Nanobody substitutions against a viral glutaredoxin domain

The target was a glutaredoxin domain-containing protein from a viral metagenome, possibly one domain of a longer chain. All structures and effects on binding described here came from structure prediction, and none from a laboratory test.

Target sequence: MDYLQPMDGIYTIYTRSGCSYCKMVMELLKHENPAVDEVCCDEYIAHSKPQFFQFIKQIAGKEHKTFPVVFLDREFIGGYTETKAFLEYLDTLPKS

Starting nanobody: EVQLVESGGGLVQAGGSLRLSCVASGILADNNPNAWYRQPPGNERDWVATIFNQLTLYADSVKGRFTVSRDNAKNTLYLQMNSLEPEDTATYYCWDFRNKIWGQGTLVTVSS

Predicted complex (target, then binder):
């Protein structure tokens, strides 16, 4: 199974259908710069859930078995809670 | 309760390098932003670099010269500073965003 990789320079969000936190994180990132790319993982999971989460573990550098899975510039952020905290932190940094 | 202790500061010639360390008394979590700030003499505390999981962010003035990293096994945050300039002279502070705590600072003096 060929999984779409996180993209350089933007947010990449791995989502699944019926995921409330996926909708919430998409809304949080909707107006952020840089842009957002969503990867719907329904087919990945239908093929093999364990294989998909092994892929996530490889690219995140740690185990993460829930949706959403969020990356920025190919670097792992986390799920909804971590993304929200990250955005709150960014608001404390100098704007330029 | 988490405490942060910086070390590794000192006097260095322009063009030189230093590595700062920040040892935490509690566990540094990957999912929590940790940062370096600096306060030049007589000036405000300025943001330098942040690490969050594997993501790193840098102020424009240090990009390409400084590298932030974290060693979870040692519960330690690092700042590798290369190609130091006199304008990098400051007290450097470690910051933990989740707990809202600062270290006591370590002084870096860069001579021309």
């Amino acid at each position: 199974m060929d999984y779409l990789q996180p993209m350089d320079g933007i947010y990449t969000i791995y989502t699944r259908s019926g995921c409330s936190y996926c909708k919430m994180v998409m809304e949080l990132l909707k107006h952020e710069n840089p842009a957002v790319d969503e990867v719907c993982c329904d087919e990945y999971i239908a093929h093999s859930k364990p294989q998909f989460f092994q892929f996530i573990k490889q690219i995140a550098g740690k185990e993460h078995k829930t949706f959403p899975v969020v990356f920025l510039d190919r670097e792992f952020i986390g799920g909804y809670t971590e993304t929200k905290a990250f955005l709150e932190y960014l608001d404390t940094l100098p704007k330029s | 309760e988490v405490q942060l202790v910086e070390s590794g500061g000192g006097l260095v010639q322009a063009g030189g390098s230093l590595r700062l360390s920040c040892v935490a008394s509690g566990i540094l979590a990957d999912n929590n932003p940790n940062a370096w700030y600096r306060q030049p003499p007589g000036n405000e505390r300025d943001w330098v670099a942040t690490i969050f999981n594997q993501l790193t962010l840098y102020a424009d003035s240090v990009k390409g010269r400084f590298t932030v990293s974290r060693d979870n096994a040692k519960n330690t945050l690092y700042l590798q500073m290369n190609s130091l300039e006199p304008e990098d002279t400051a007290t450097y502070y470690c910051w933990d965003f989740r707990n809202k705590i600062w270290g006591q600072g370590t002084l870096v003096t860069v001579s021309s």

Residues are numbered sequentially along each chain, without an antibody scheme. The target's site joined strand residues L72, E75, F76 and I77 to a helical face bearing E82, F86, E88 and Y89, flanked by loops carrying K62, L93 and P94.

In the starting model, the binder's CDR2 lay across the strands and helix, its P33, T50 and F97 gathered around target Y89, and its framework W47 rested on target L93 and P94. Each trial altered the template, meaning the best design so far.

Trial 1 made P33->R/F52->M/F97->Y. P33 in CDR1 had touched target Y89, F52 in CDR2 had covered target I77, E82 and F86, and F97 in CDR3 had met target E88 and Y89. With these substitutions, predicted binding got far worse. No reliable pose emerged. Arginine may have been too long and polar beside target Y89, but its share could not be separated.

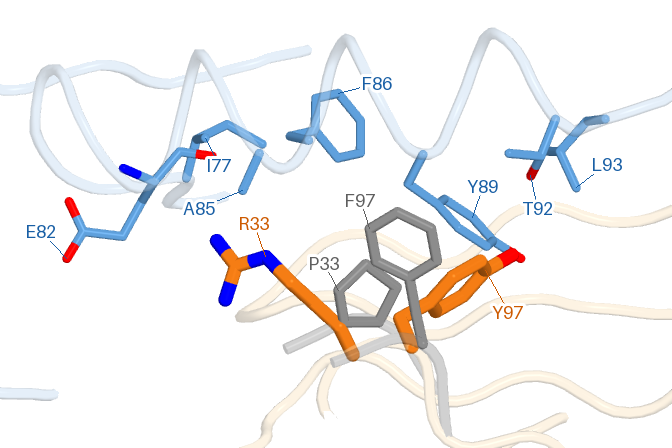
F97->Y and P33->R overlaid on the template's pose near target F86 and Y89, with old side chains gray, new ones orange and target residues blue. The close-ups each come from a single predicted structure, whose polar contacts are dashed; a bond that most other predictions lack is treated as absent in the text.

Trial 2 made D30->E/P33->Y/W95->Y. D30 had formed a salt bridge with target K62, while P33 lay against target Y89 and W95 grazed it. Following this change, the target was expected to be bound far more weakly than by the template. The nanobody could not be placed confidently, so crowding by the new Y33 was only a possible explanation.

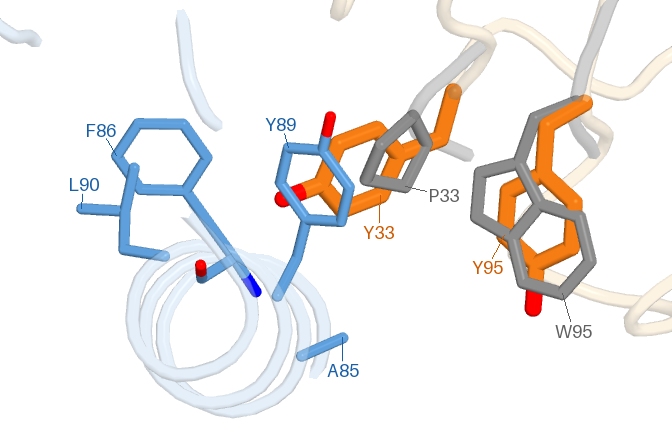
P33->Y and W95->Y overlaid on the template's pose near target F86 and Y89.

Trial 3 made T50->W/F52->N/N53->W in CDR2. T50 had hydrogen-bonded to target Y89 and N53 to the backbone of target I77, beside the patch under F52. The computed effect on binding, judged against the template, was a large reduction. The pose was uncertain. Replacing two small hydrogen-bonding residues with bulky rings, while removing a hydrophobic one, plausibly spoiled the loop's fit.

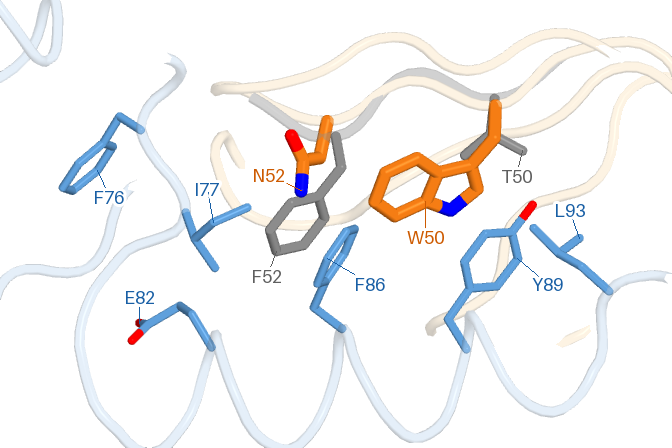
T50->W and F52->N overlaid on the template's pose near target I77, F86 and Y89.

Trial 4 made N31->D/P33->I in CDR1, where N31 had rested on target E82 and P33 on target Y89. For this pair, modelled binding got far worse. No dependable complex was obtained. An aspartate near target E82 might have been repelled, but neither substitution was tested alone.

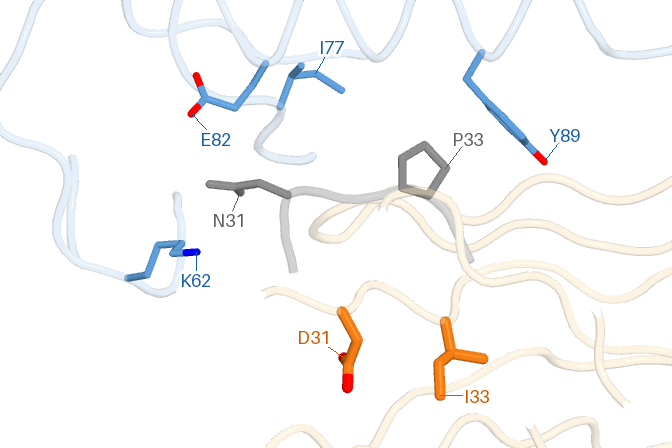
N31->D and P33->I overlaid on the template's pose near target K62, E82 and Y89.

Trial 5 made L55->W/L57->F/W95->D. L55 had sat against target L72, E75 and F86, while L57 brushed target L90 and L93, and W95 brushed target Y89. Afterwards, the target was predicted to be bound less well than by the template. The pose shifted: W55 hydrogen-bonded to the target backbone at F76 and I77 and reached the helix, F57 spread over target F86, Y89, L90 and L93, and D95 found no lasting partner. Binder F52 left target I77 and F86 for Y89, and binder N53 lost its backbone bond. The new contacts apparently did not repay the displaced ones.

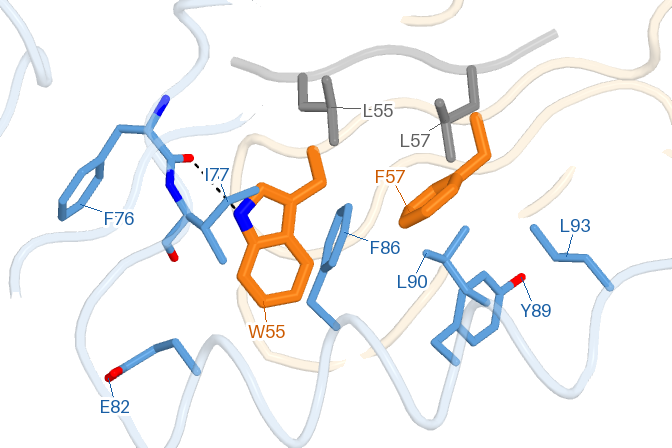
L55->W and L57->F with target F76, I77, F86 and Y89.

Trial 6 made P33->Y/F52->I/F97->A. P33 and F97 had flanked target Y89, and F52 had spanned target I77, E82 and F86. The predicted effect on binding was a large loss against the template. No trustworthy pose remained. Removing two aromatic contacts while adding bulk at position 33 may have disrupted the fit along the helix.

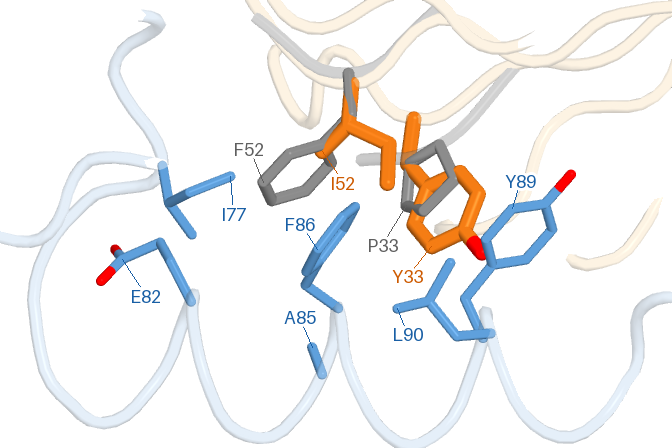
F52->I and P33->Y overlaid on the template's pose near target I77, F86 and Y89.

Trial 7 made D30->P/P33->Q/L55->F. D30 had paired with target K62, P33 had met target Y89, and L55 had touched target L72, E75 and F86. Here, computed binding got far worse. The binder's placement was unresolved. Proline could not have kept the salt bridge, and relocating a proline within CDR1 may have reshaped the loop.

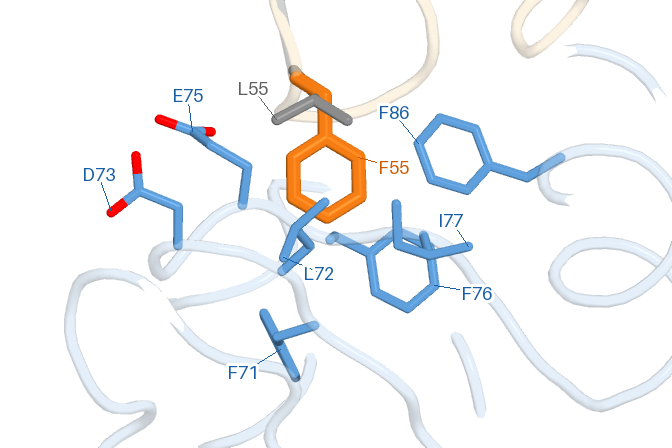
L55->F overlaid on the template's pose near target L72, E75 and F86.

Trial 8 made D30->E/Q54->R. D30 had held the salt bridge to target K62, and Q54 in CDR2 had only skimmed target A60, G61 and E75. Following these substitutions, the target was expected to be bound better, and the variant became the template. E30 kept the bridge, while R54 formed another with target E75 and hydrogen-bonded to the backbone of target I59. Arginine's reach and positive charge seemed to suit this edge, although the gain belonged to the pair.

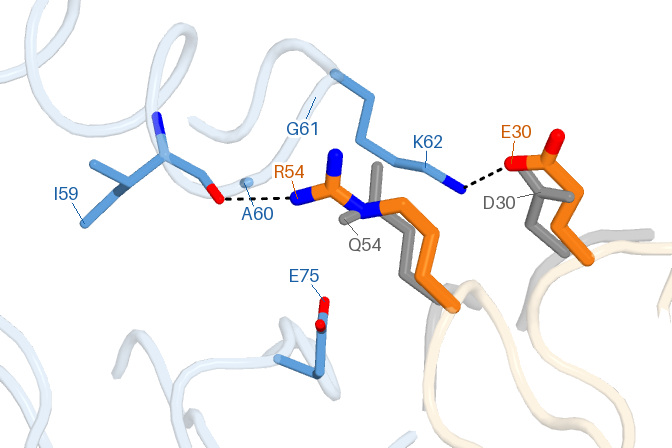
Q54->R and D30->E with target I59, K62 and E75.

Trial 9 made P33->F/L55->E. P33 had leaned on target Y89, and L55 on target L72, E75 and F86. Judged against the template, the modelled effect on binding was a large reduction. There was no credible pose to inspect. Glutamate would probably have been uncomfortable between hydrophobic residues and the acidic target E75, and phenylalanine may have overfilled position 33.

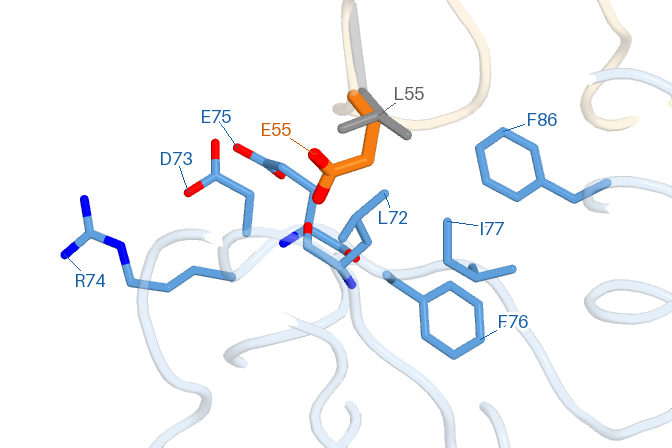
L55->E overlaid on the template's pose near target L72, E75 and F86.

Trial 10 made P33->A/W95->F/F97->L. All three original residues had touched target Y89, W95 only faintly. With this set, predicted binding got far worse. A33 and L97 still met that tyrosine, F95 had no steady contact, and binder N53 lost its bond to the backbone of target I77. The smaller side chains may have enclosed the tyrosine less snugly.

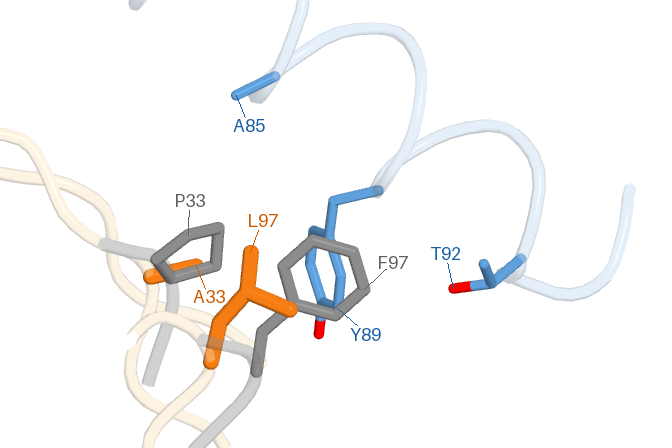
F97->L and P33->A with target A85, Y89 and T92.

Trial 11 made N32->D/P33->I/N34->L in CDR1. P33 had contacted target Y89, and neither asparagine had a steady partner on the target. After this change, the target was predicted to be bound better than by the template, and all three substitutions were carried forward. I33 reached target F86 as well as Y89, while D32 and L34 made no lasting contact. A branched hydrophobic side chain plausibly fitted against both rings. Yet the same isoleucine had been part of the loss in trial 4, so any benefit probably depended on the surrounding loop.

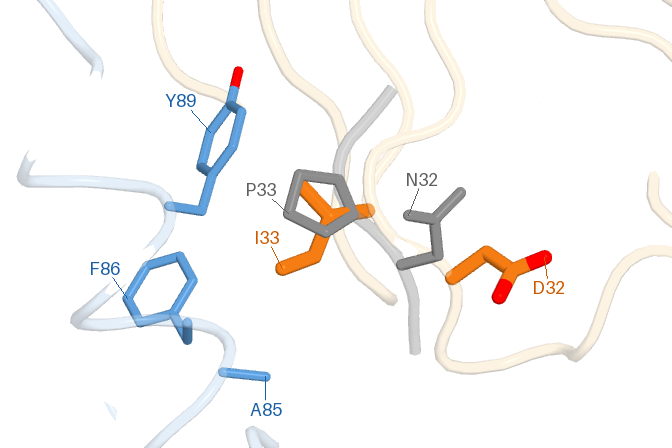
P33->I and N32->D with target A85, F86 and Y89.

Trial 12 made F52->I/N53->D. In this template, F52 had covered target I77 and F86, and N53 had hydrogen-bonded to the backbone of target F76. The computed effect on binding was a reduction. I52 retained only target F86, D53 exchanged the backbone bond for a salt bridge with target K62, and binder I33 lost target F86. An added charge pair apparently could not offset the lost packing and backbone bond.

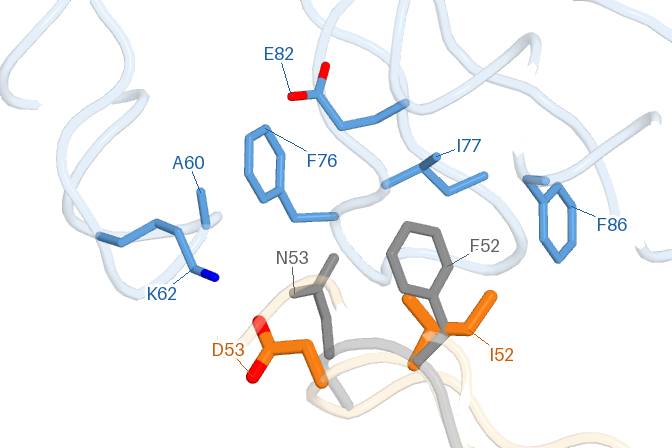
N53->D and F52->I with target K62, F76, I77 and F86.

Trial 13 made N31->R/I33->Y/A35->V. N31 had lightly touched target K62 and E82, I33 had lain against target F86 and Y89, and A35 had grazed that tyrosine. For this combination, modelled binding got far worse than the template's. No convincing pose was found. Arginine may have been repelled by target K62, and an aromatic ring again seemed too large for position 33.

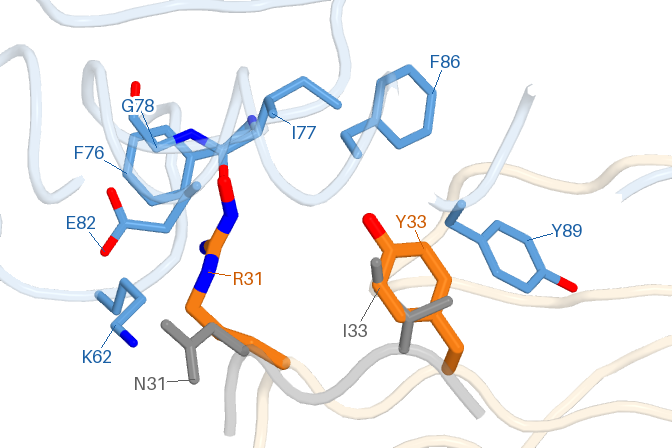
I33->Y and N31->R with target K62, E82, F86 and Y89.

Trial 14 made I33->T/F97->L. I33 had touched target F86 and Y89, and F97 had rested on the latter. Following these substitutions, the target was expected to be bound far less well than by the template. Both new residues met target Y89, but binder positions 33 and 55 lost target F86, and E30 lost its bridge to target K62. Binder N31 gained a backbone bond to target I77, and N53 and R54 engaged target E75. These additions seemingly could not replace hydrophobic contact with the helix.

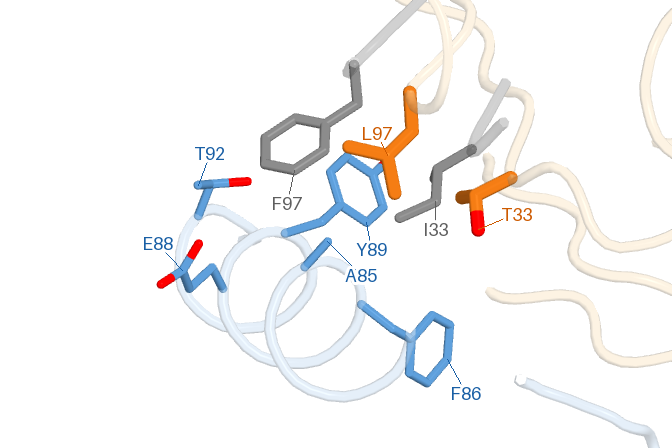
F97->L and I33->T with target F86, E88 and Y89.

Trial 15 made I33->V/R54->Y. I33 had spanned target F86 and Y89, while R54, in this template, only skimmed target I59, A60, G61 and E75. The predicted effect on binding was a large reduction. V33 reached only target Y89, and Y54 lay against target E75. Valine, one carbon shorter, may have fallen short of target F86, though removing the positive charge at position 54 could also have mattered.

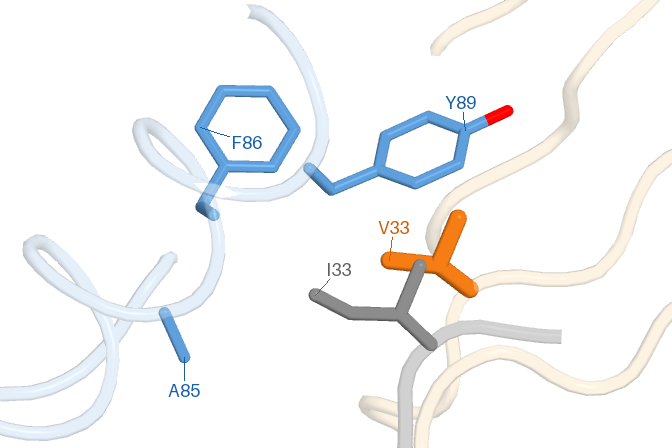
I33->V with target A85, F86 and Y89.

Trial 16 made A29->L/N31->D/N53->H. A29 had lacked a steady contact, N31 had brushed target K62 and E82, and N53 had bonded to the backbone of target F76. With these three, computed binding got better, and the variant became the template. D31 took over the salt bridge to target K62 from binder E30. H53 lay against target F76 and I77 and hydrogen-bonded to the latter's backbone, while L29 found no partner. Histidine probably suited the strand by combining a flat ring with a hydrogen-bonding group, though its contribution was not isolated. D31, also present in trial 4, again suggested that context mattered.

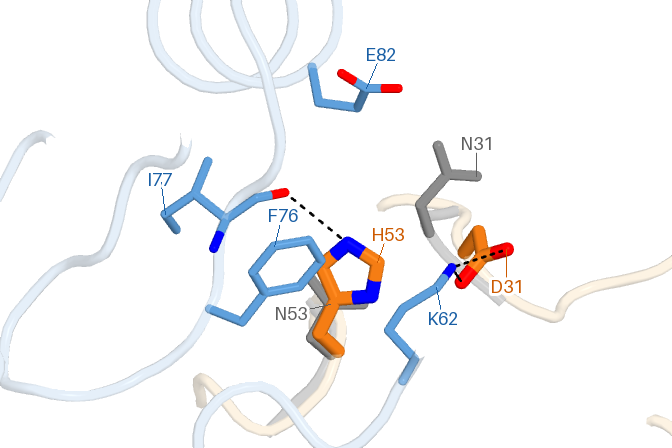
N53->H and N31->D with target K62, F76, I77 and E82.

Trial 17 made F52->N/F97->Y. F52 had pressed against target I77 and F86, and F97 against target E88 and Y89. After this change, the target was predicted to be bound far more weakly than by the template. The model could not settle on a pose. Asparagine was probably too small and polar for the hydrophobic patch, although a cost from the added hydroxyl at position 97 could not be excluded.

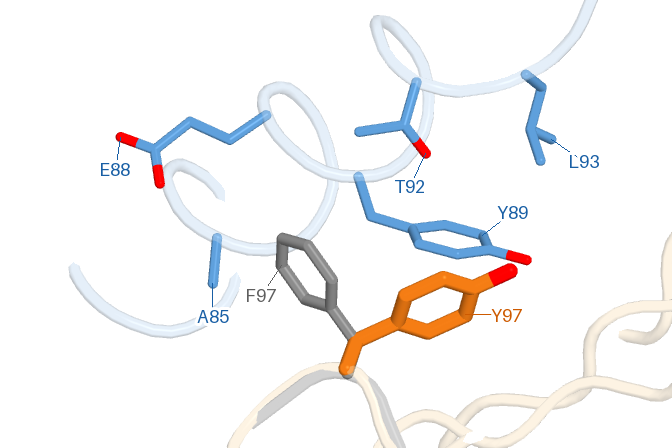
F97->Y overlaid on the template's pose near target E88, Y89 and T92.

Trial 18 made F52->Y/H53->R/L57->Y. F52 had covered target I77 and F86, H53 had engaged target F76 and I77, and L57 had just reached target F86 and L90. The modelled effect on binding, judged against the template, was a reduction. Y52 and R53 kept the packing and hydrogen-bonded to the strand's backbone, and Y57 settled on target F86 and L90. However, R53 brought positive charge close to target K62, and binder F97 lost target E88. Repulsion may have outweighed the added contacts.

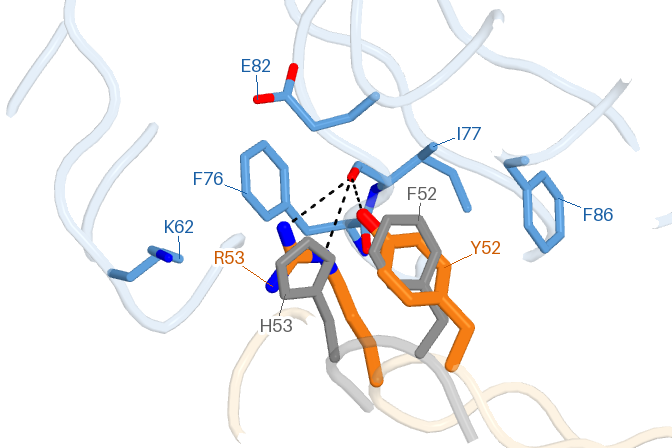
H53->R and F52->Y with target K62, F76, I77 and F86.

The best design was the variant from trial 16, carrying A29->L/D30->E/N31->D/N32->D/P33->I/N34->L/N53->H/Q54->R. It was predicted to bind far better than the starting nanobody, with a confidently modelled interface.

Final sequence: EVQLVESGGGLVQAGGSLRLSCVASGILLEDDILAWYRQPPGNERDWVATIFHRLTLYADSVKGRFTVSRDNAKNTLYLQMNSLEPEDTATYYCWDFRNKIWGQGTLVTVSS

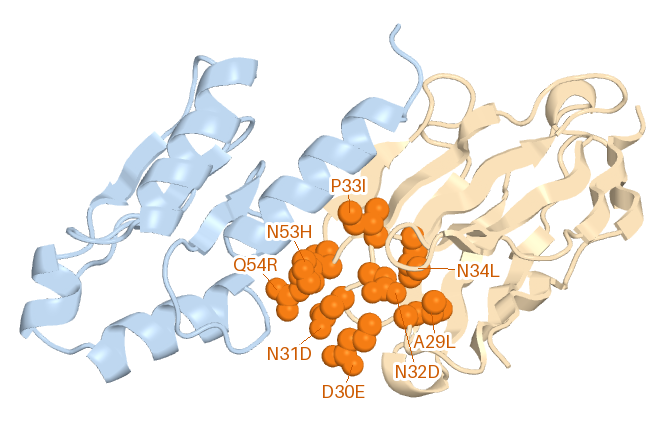
The whole final complex, with the target pale blue, the binder pale orange and side chains that differ from the start as orange spheres.

The predictions favored a closely fitted hydrophobic surface around target F86 and Y89. Binder I33 touched both rings, F52 joined target I77 to F86, and L55 covered target L72, E75 and F86. The small T50 hydrogen-bonded to target Y89, the aromatic F97 lay against target E88 and Y89, and W47, which was never varied, covered target L93 and P94. Beside this core, the favored designs had an acidic CDR1 residue, at position 30 or 31, facing target K62, and a neutral hydrogen-bonding residue at position 53, histidine in the best design, against the strand. Arginine at position 54 and the substitutions at 29, 32 and 34 accompanied gains but held no firm contact in the final model.

The predictions disfavored variants with aromatic, long polar or undersized residues at binder position 33, replacements for F52, L55 or F97, and positive charge near target K62. Because substitutions always came in groups, these were tendencies rather than verdicts on single residues. Extra contacts went with better predicted binding only when the existing packing around target I77, F86 and Y89 was preserved.